Q: What is the target?

A: It is the protein with UniProt accession P56860. The site is a mostly helical surface, mixing charged side chains with nonpolar ones.

Q: Here is the target sequence: MMTAEVRTPEQGGGPLTTEPRAPRSAPGHADASAPAFGPETDPRDIIRWALAAHPDLLMPSAFNLNGVVLLDLAAQAGYRGEVVFVDTGYHFPETLATRDRLESRYPELTFVTLNAGASPDDGQTPPDLYASDPDACCAARKVDPLQRYLKEQGPSALLNARSRDQASTRADIPFVEEGGARRRVNPLAHWTREQLEAYAAEHDLPVNPLYFDGFLSIGCWPCTRAVKPGEDARAGRWAGKGKTECGLWQGENKL

And here is the starting antibody Fv: VH: QVQLVQSGAEVKKPGASVKLSCKASGYTFTYYWINWVRQAPGKGLEWIARINPMGGSTYYNEKFKGRATLTADKSTSTAYMQLSSLRSEDTAVYFCARDQFFHGMDVWGQGTTVTVSS VL: DIVMTQSPSSLSASVGDRVTITCKASQDIRNYVAWYQQKPGKAPKALIYAASSLQSGVPDRFTGSGSGTDFTLTISSLQPEDFADYFCQQYNSEPYTFGGGTKVEIK

This is the structural model for those sequences.
Amino acid sequence: MMTAEVRTPEQGGGPLTTEPRAPRSAPGHADASAPAFGPETDPRDIIRWALAAHPDLLMPSAFNLNGVVLLDLAAQAGYRGEVVFVDTGYHFPETLATRDRLESRYPELTFVTLNAGASPDDGQTPPDLYASDPDACCAARKVDPLQRYLKEQGPSALLNARSRDQASTRADIPFVEEGGARRRVNPLAHWTREQLEAYAAEHDLPVNPLYFDGFLSIGCWPCTRAVKPGEDARAGRWAGKGKTECGLWQGENKL
Amino acid sequence: QVQLVQSGAEVKKPGASVKLSCKASGYTFTYYWINWVRQAPGKGLEWIARINPMGGSTYYNEKFKGRATLTADKSTSTAYMQLSSLRSEDTAVYFCARDQFFHGMDVWGQGTTVTVSS
Amino acid sequence: DIVMTQSPSSLSASVGDRVTITCKASQDIRNYVAWYQQKPGKAPKALIYAASSLQSGVPDRFTGSGSGTDFTLTISSLQPEDFADYFCQQYNSEPYTFGGGTKVEIK
């Protein structure tokens, strides 16, 4: 975590208003209004502001392309905190290898792996919950462990890798999202897939190799397959189940 | 099939340079690193360097930094290694090999023999 | 640089024998070890990746094991085509480094 080397968080233009969110109740410097960020704002400047405003900032990551690019930008911007990964027990080995490459590359960061508890085998739980009820499986093995950790750690903000180009459900993601238990900062909100790919290539970032084998949307192995020629890019996720998102960014489970 | 085909044998004098090629086929060239590894007669394997053809990024073993130069031509799916200031101890078979990290170096070229003698 | 200490440097064996080759890394390399077979005048052939995973097309008599610093390649029943040189290699960190090799010779 960055220490008291924080400069003033009021770096942008003058405040429009004091934000209506709850008064500062955590670190003494966290209440500054976000500057007016735009599509041309360097993500590292957004991250530097977030670090100044939120010394307890945490970064959840599933180590997809967006997450890997954000991790590199954050390290450059002075992030020295935790990178939190949930090991659902169903990740591809290639995803775990990507995590290991990132750990070696960024020894200055603390990689935290949350192990989803084994589902109790009470003899009444359906086998293969991921097949029969993927929402319940995702809640138990991904959403709940992360929510529990965040409740225990109590960060005032999260650093997220979401971008508007990822999906229609994300088309309106702001740079800084207020409300809920904590502020959510999206430094890559306006970056395109092409910009992310170019950055990763330029910096030789560890990208999950399945991305290059036609796995256009990578999640857990029971719910992810390569798309076939002519299929929609999302056809490989929860095929035949009617599910489109894991739940981390939806409804009352929203981080 | 996935294949790496290397250029033919070279005979050089000390002080010269050599440029070796490694042509890839049967897969998407930019999705895999190309490593260069050498083997002197009767000796083990020694890693020289790698290139990521997607962005051109390179990493060199310190022993070869300044003498080895890796390039890649995406239009021909060909990787190159130039080794300068050759010495007799550079006499070796030089291999290219692809990898994507997780599976290690899974496909190797046939090797190019470089002989350095006066 | 991570040193890979491979042993033995050579061994003599008969067809049908169980053969064991070891590699010790000078530091923790997790499971990022590969094993290669090399016959005279040929390129190395990949056998094992990630310490214990079998490369495509490689017979299951080849078994890799280990993690951290100590790694083993085992051939459960040696066949005539298995007489070759064998190398371990770490790919946890650049520069990648190889063991010194093991020559498996016919007894």

How should I read the comparisons?

A: Every structure and binding outcome here is a computed prediction, not a measurement. Each variant is compared with its parent, the best design up to that point. Numbering runs sequentially along each chain and follows no antibody scheme.

Q: What does heavy-chain methionine 54 to tyrosine do?

A: The variant is a poorer predicted binder. In the parent, this CDR-H2 methionine rests against target Ala201 and Phe212. With tyrosine, the antibody has no reliable placement, so contacts cannot explain the loss.

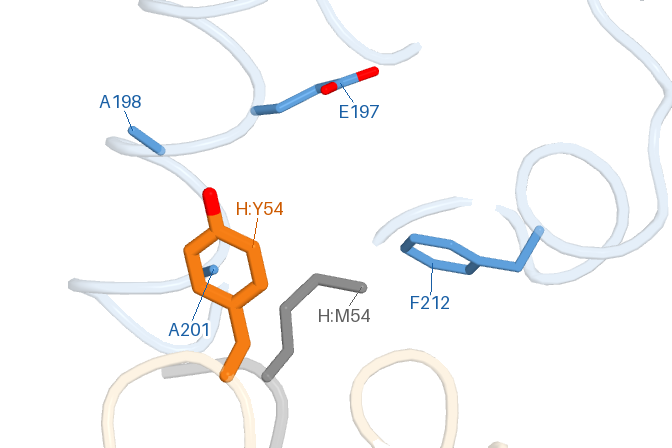
Heavy-chain methionine 54 to tyrosine, with the old side chain gray, the new one orange, and target Glu197, Ala198, Ala201 and Phe212 blue. The close-ups each come from a single predicted structure, whose polar contacts are dashed; some don't hold up in repeat predictions, and the text doesn't count them.

Q: And heavy-chain tryptophan 33 to aspartate?

A: That is expected to hurt badly. The CDR-H1 tryptophan lies against target Arg101, and the variant's binding mode is uncertain. Aspartate could in principle pair with arginine, but it probably cannot replace the ring's broad surface.

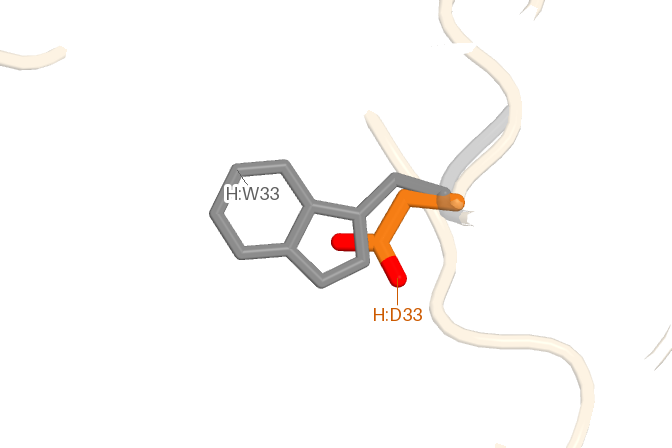
Heavy-chain tryptophan 33 to aspartate, with the parent overlaid on the variant's pose.

Q: What about heavy-chain methionine 54 to serine?

A: It is computed to be strongly unfavorable, and no dependable pose emerges. A small, polar serine presumably gives up methionine's nonpolar contact with target Ala201 and Phe212.

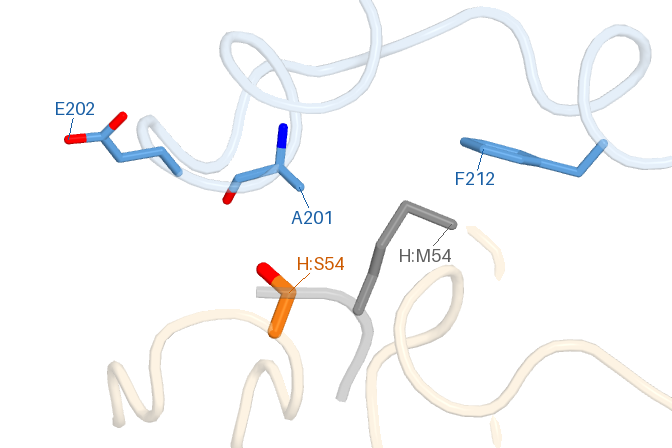
Heavy-chain methionine 54 to serine, with target Ala201, Glu202 and Phe212.

Q: And heavy-chain methionine 54 to tryptophan?

A: The modelled interface improves greatly, and this variant becomes the parent. Tryptophan keeps the contacts with target Ala201 and Phe212 and extends to Glu197, Ala200 and Val207. Its fused rings seem to cover this largely nonpolar patch more fully. Aromatic character alone is not the explanation, since the smaller, hydroxyl-tipped tyrosine fares worse than methionine.

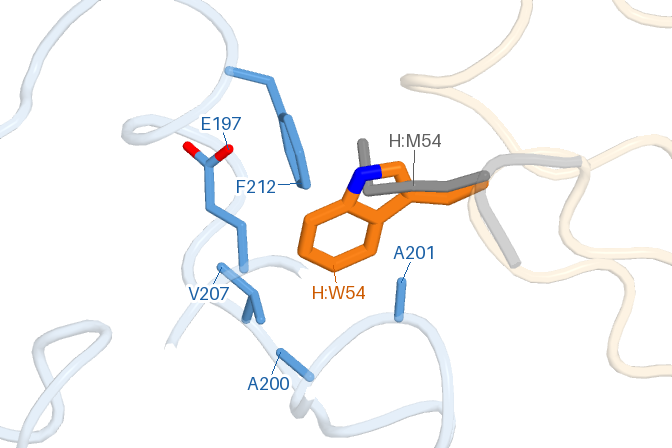
Heavy-chain methionine 54 to tryptophan, with target Glu197, Ala200, Ala201, Val207 and Phe212.

Q: How do heavy-chain glycine 55 to isoleucine and glutamine 100 to tryptophan fare together?

A: They give a much poorer predicted binder. In the parent, Gly55 in CDR-H2 grazes target Ala201, and Gln100 in CDR-H3 sits against target Pro209. Added bulk may crowd either spot, but the variant cannot be placed with confidence and neither substitution can be singled out.

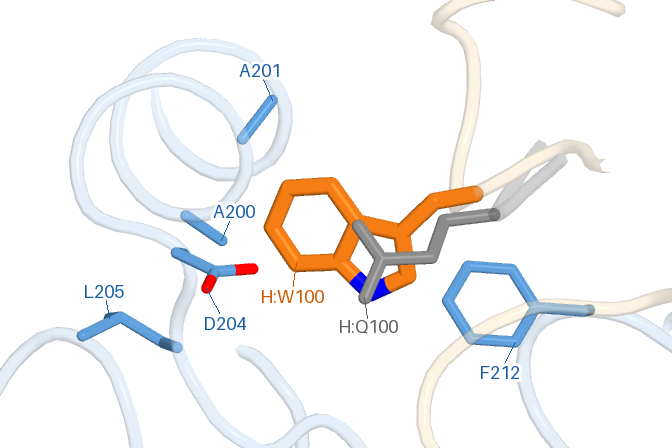
Heavy-chain glutamine 100 to tryptophan, with the parent overlaid and target Ala200, Ala201, Asp204 and Phe212 shown.

Q: What about heavy-chain arginine 50 to asparagine with glutamine 100 to lysine?

A: The modelled interface deteriorates sharply, leaving no trustworthy pose. The parent's Arg50, in CDR-H2, forms a salt bridge with target Asp204, which neutral asparagine cannot do. That is a plausible cause, though the lysine replacing the contact with target Pro209 may contribute.

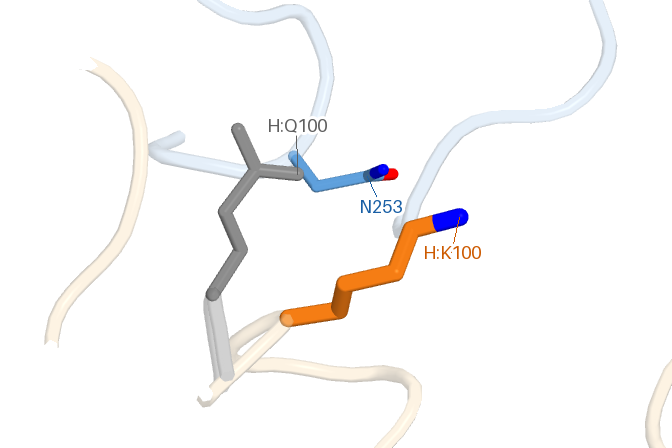
Heavy-chain glutamine 100 to lysine, with the parent overlaid and target Asn253 shown.

Q: And heavy-chain tryptophan 33 to aspartate with serine 57 to isoleucine?

A: This pair is expected to hurt severely. In the parent, Trp33 contacts target Arg101, and Ser57 in CDR-H2 contacts target Asp204. The variant's own contacts are unresolved. The aspartate is already very unfavorable alone, so little can be inferred about the isoleucine.

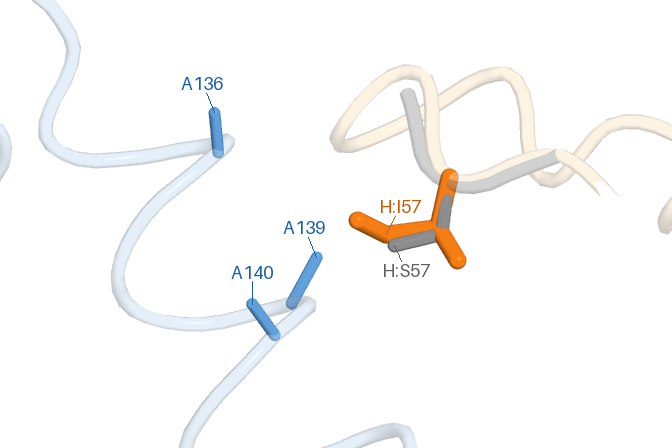
Heavy-chain serine 57 to isoleucine, with the parent overlaid and target Ala136, Ala139 and Ala140 shown.

Q: What happens with heavy-chain glutamine 100 to arginine and phenylalanine 102 to tyrosine?

A: The variant is a better predicted binder, and both CDR-H3 substitutions carry forward. Arg100 stays against target Pro209 and adds a salt bridge to target Asp213. Tyr102 covers target Pro93, Glu94 and Ala97, just as phenylalanine does. Elsewhere, light-chain Arg30 loses its hydrogen bond to target Ser104. The new charge pair may explain the gain, but the two substitutions are not assessed separately.

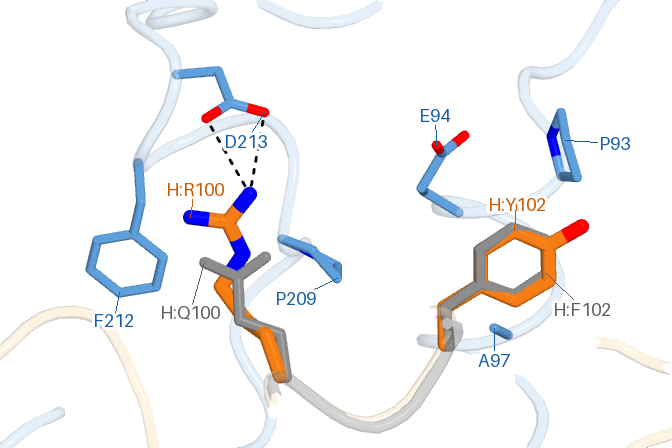
Heavy-chain glutamine 100 to arginine and phenylalanine 102 to tyrosine, with target Pro93, Glu94, Ala97, Pro209 and Asp213.

Q: What about heavy-chain tyrosine 102 to phenylalanine with light-chain tyrosine 32 to tryptophan?

A: The combination is computed to be highly unfavorable, with no settled binding mode. In the parent, heavy-chain Tyr102 lies over target Pro93, Glu94 and Ala97. Light-chain Tyr32, in CDR-L1, rests on target Ala97 and Asp100 and hydrogen-bonds to the latter. Tryptophan is bulkier and lacks the hydroxyl, making it the likelier cause, since earlier parents accommodate phenylalanine at heavy-chain position 102.

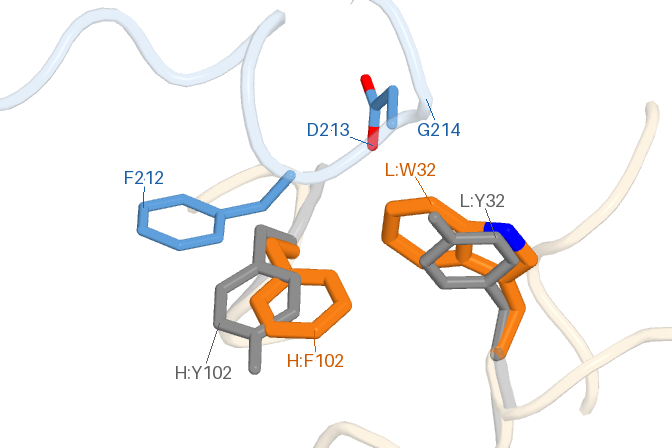
Light-chain tyrosine 32 to tryptophan and heavy-chain tyrosine 102 to phenylalanine, with the parent overlaid and target Phe212, Asp213 and Gly214 shown.

Q: And heavy-chain tyrosine 102 to phenylalanine with light-chain arginine 30 to glutamine?

A: This is a far poorer predicted binder, and its placement is uncertain. The parent's Arg30, in CDR-L1, forms salt bridges with target Asp100 and Glu103. Removing the positive charge beside that acidic pair probably matters, although a cost from losing the heavy-chain hydroxyl cannot be excluded.

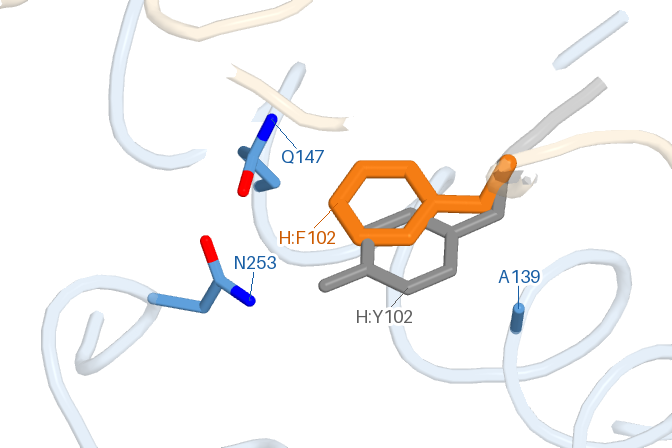
Heavy-chain tyrosine 102 to phenylalanine, with the parent overlaid and target Ala139, Gln147 and Asn253 shown.

Q: How about heavy-chain tryptophan 33 to tyrosine, phenylalanine 101 to tryptophan and histidine 103 to tyrosine?

A: Together they are expected to help, and this variant is the new parent. Where Trp33 simply leans on target Arg101, Tyr33 hydrogen-bonds to target Arg101 and Asp204. In CDR-H3, Trp101 keeps phenylalanine's contacts with target Ala97 and Arg101. Tyr103 retains histidine's hydrogen bond to target Glu94 and also reaches target Pro209.

Heavy-chain Arg100 gains a hydrogen bond to that proline's backbone, and light-chain Arg30 regains its bond to target Ser104. The richer polar network plausibly helps, but the credit belongs to the three substitutions as a set.

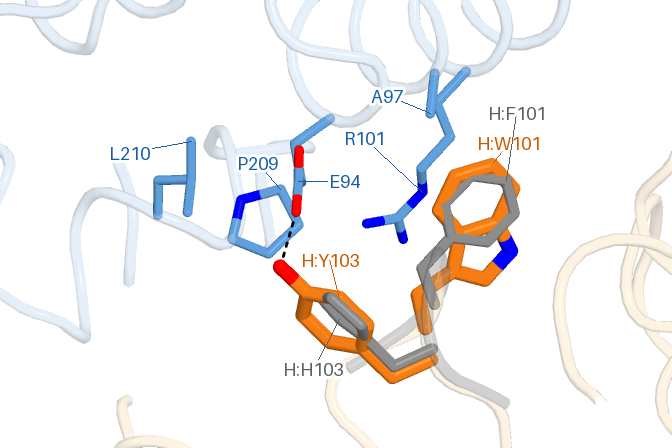
Heavy-chain histidine 103 to tyrosine and phenylalanine 101 to tryptophan, with target Glu94, Ala97, Arg101, Pro209 and Leu210.

Q: What do heavy-chain asparagine 52 to aspartate, tryptophan 101 to phenylalanine and tyrosine 103 to histidine do?

A: The modelled interface deteriorates, and the antibody sits differently. Position 52 in CDR-H2 trades a hydrogen bond with target Asp204 for a salt bridge with target Arg101. The ring at heavy-chain position 101 leaves that arginine and lies against target Pro93, Glu94, Ala97 and Pro209. Heavy-chain His103 only brushes target Glu94, Leu210 and Asp213, without the parent's hydrogen bond. Repulsion between the new aspartate and target Asp204 may encourage the shift, so a new salt bridge need not mean a net gain.

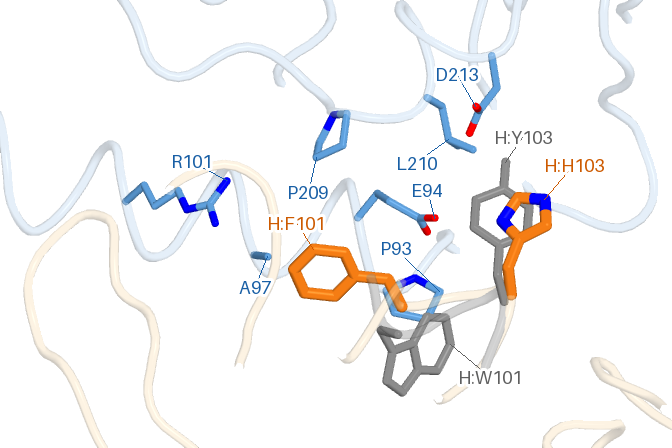
Heavy-chain tryptophan 101 to phenylalanine and tyrosine 103 to histidine, with the parent overlaid and target Pro93, Glu94, Ala97, Arg101 and Pro209 shown.

Q: And heavy-chain serine 57 to lysine with light-chain arginine 30 to tyrosine?

A: The pair is computed to be unfavorable. Lysine contacts target Asp204 as serine does, but the tyrosine finds no lasting partner, forfeiting arginine's bonds to target Asp100, Glu103 and Ser104.

Heavy-chain Tyr59 gains a hydrogen bond to target Asp204. However, heavy-chain Arg50 loses its salt bridge there and lies near the like-charged target Arg101, which no longer hydrogen-bonds to heavy-chain Tyr33. Disruption on both chains probably contributes.

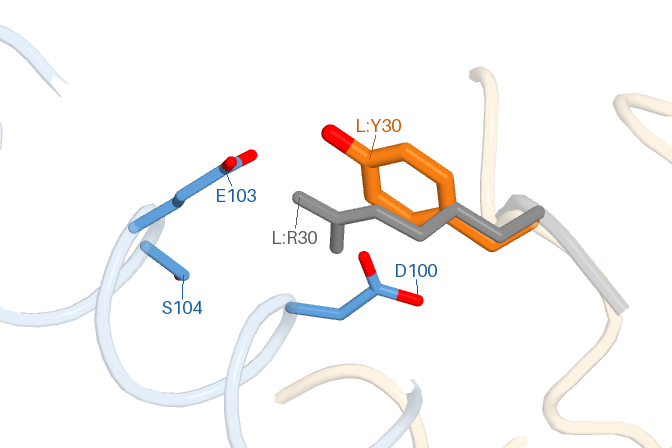
Light-chain arginine 30 to tyrosine, with target Asp100, Glu103 and Ser104.

Q: What about heavy-chain tyrosine 103 to isoleucine, with light-chain arginine 30 to serine and tyrosine 32 to lysine?

A: They are expected to hurt greatly, and no credible pose results. In the parent, heavy-chain Tyr103 hydrogen-bonds to target Glu94, and the two light-chain residues both engage target Asp100. Losing these interactions together is a likely explanation, though their shares cannot be separated.

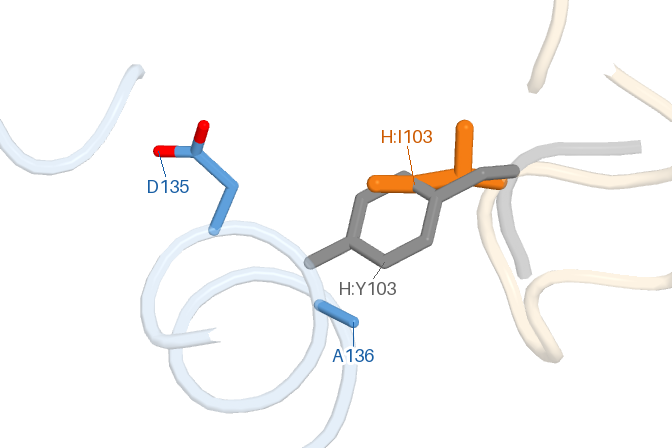
Heavy-chain tyrosine 103 to isoleucine, with the parent overlaid and target Asp135 and Ala136 shown.

Q: Which design ranks best overall?

A: It is the one carrying heavy-chain Tyr33, Trp54, Arg100, Trp101, Tyr102 and Tyr103, with the light chain unchanged. It is a far better predicted binder than the start, with a confidently modelled interface.

Its sequence is: VH: QVQLVQSGAEVKKPGASVKLSCKASGYTFTYYYINWVRQAPGKGLEWIARINPWGGSTYYNEKFKGRATLTADKSTSTAYMQLSSLRSEDTAVYFCARDRWYYGMDVWGQGTTVTVSS VL: DIVMTQSPSSLSASVGDRVTITCKASQDIRNYVAWYQQKPGKAPKALIYAASSLQSGVPDRFTGSGSGTDFTLTISSLQPEDFADYFCQQYNSEPYTFGGGTKVEIK

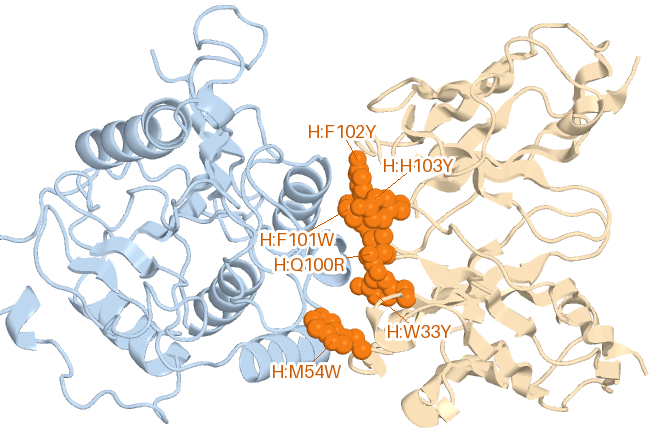
The whole final complex, with the target pale blue, the binder pale orange and the side chains that differ from the start as orange spheres.

Q: What does this target want from a binder?

A: The predictions favor tryptophan at heavy-chain position 54, over the nonpolar patch around target Ala201 and Phe212. This is the only gain traced to a single substitution.

They also favor arginines facing the site's acidic residues: heavy-chain Arg50 at target Asp204, heavy-chain Arg100 at target Asp213, and light-chain Arg30 at target Asp100 and Glu103. Aromatic rings at heavy-chain positions 101 and 102 cover the helix around target Ala97. Tyrosines at heavy-chain positions 33 and 103 and light-chain position 32 combine packing with hydrogen bonds. These preferences rest mostly on combined substitutions, so each is less certain.

The predictions argue against serine or tyrosine at heavy-chain position 54 and aspartate at heavy-chain position 33. More tentatively, they disfavor aspartate in place of heavy-chain Asn52, added bulk at heavy-chain positions 55 and 57, and replacing heavy-chain Arg50 or light-chain Arg30 and Tyr32.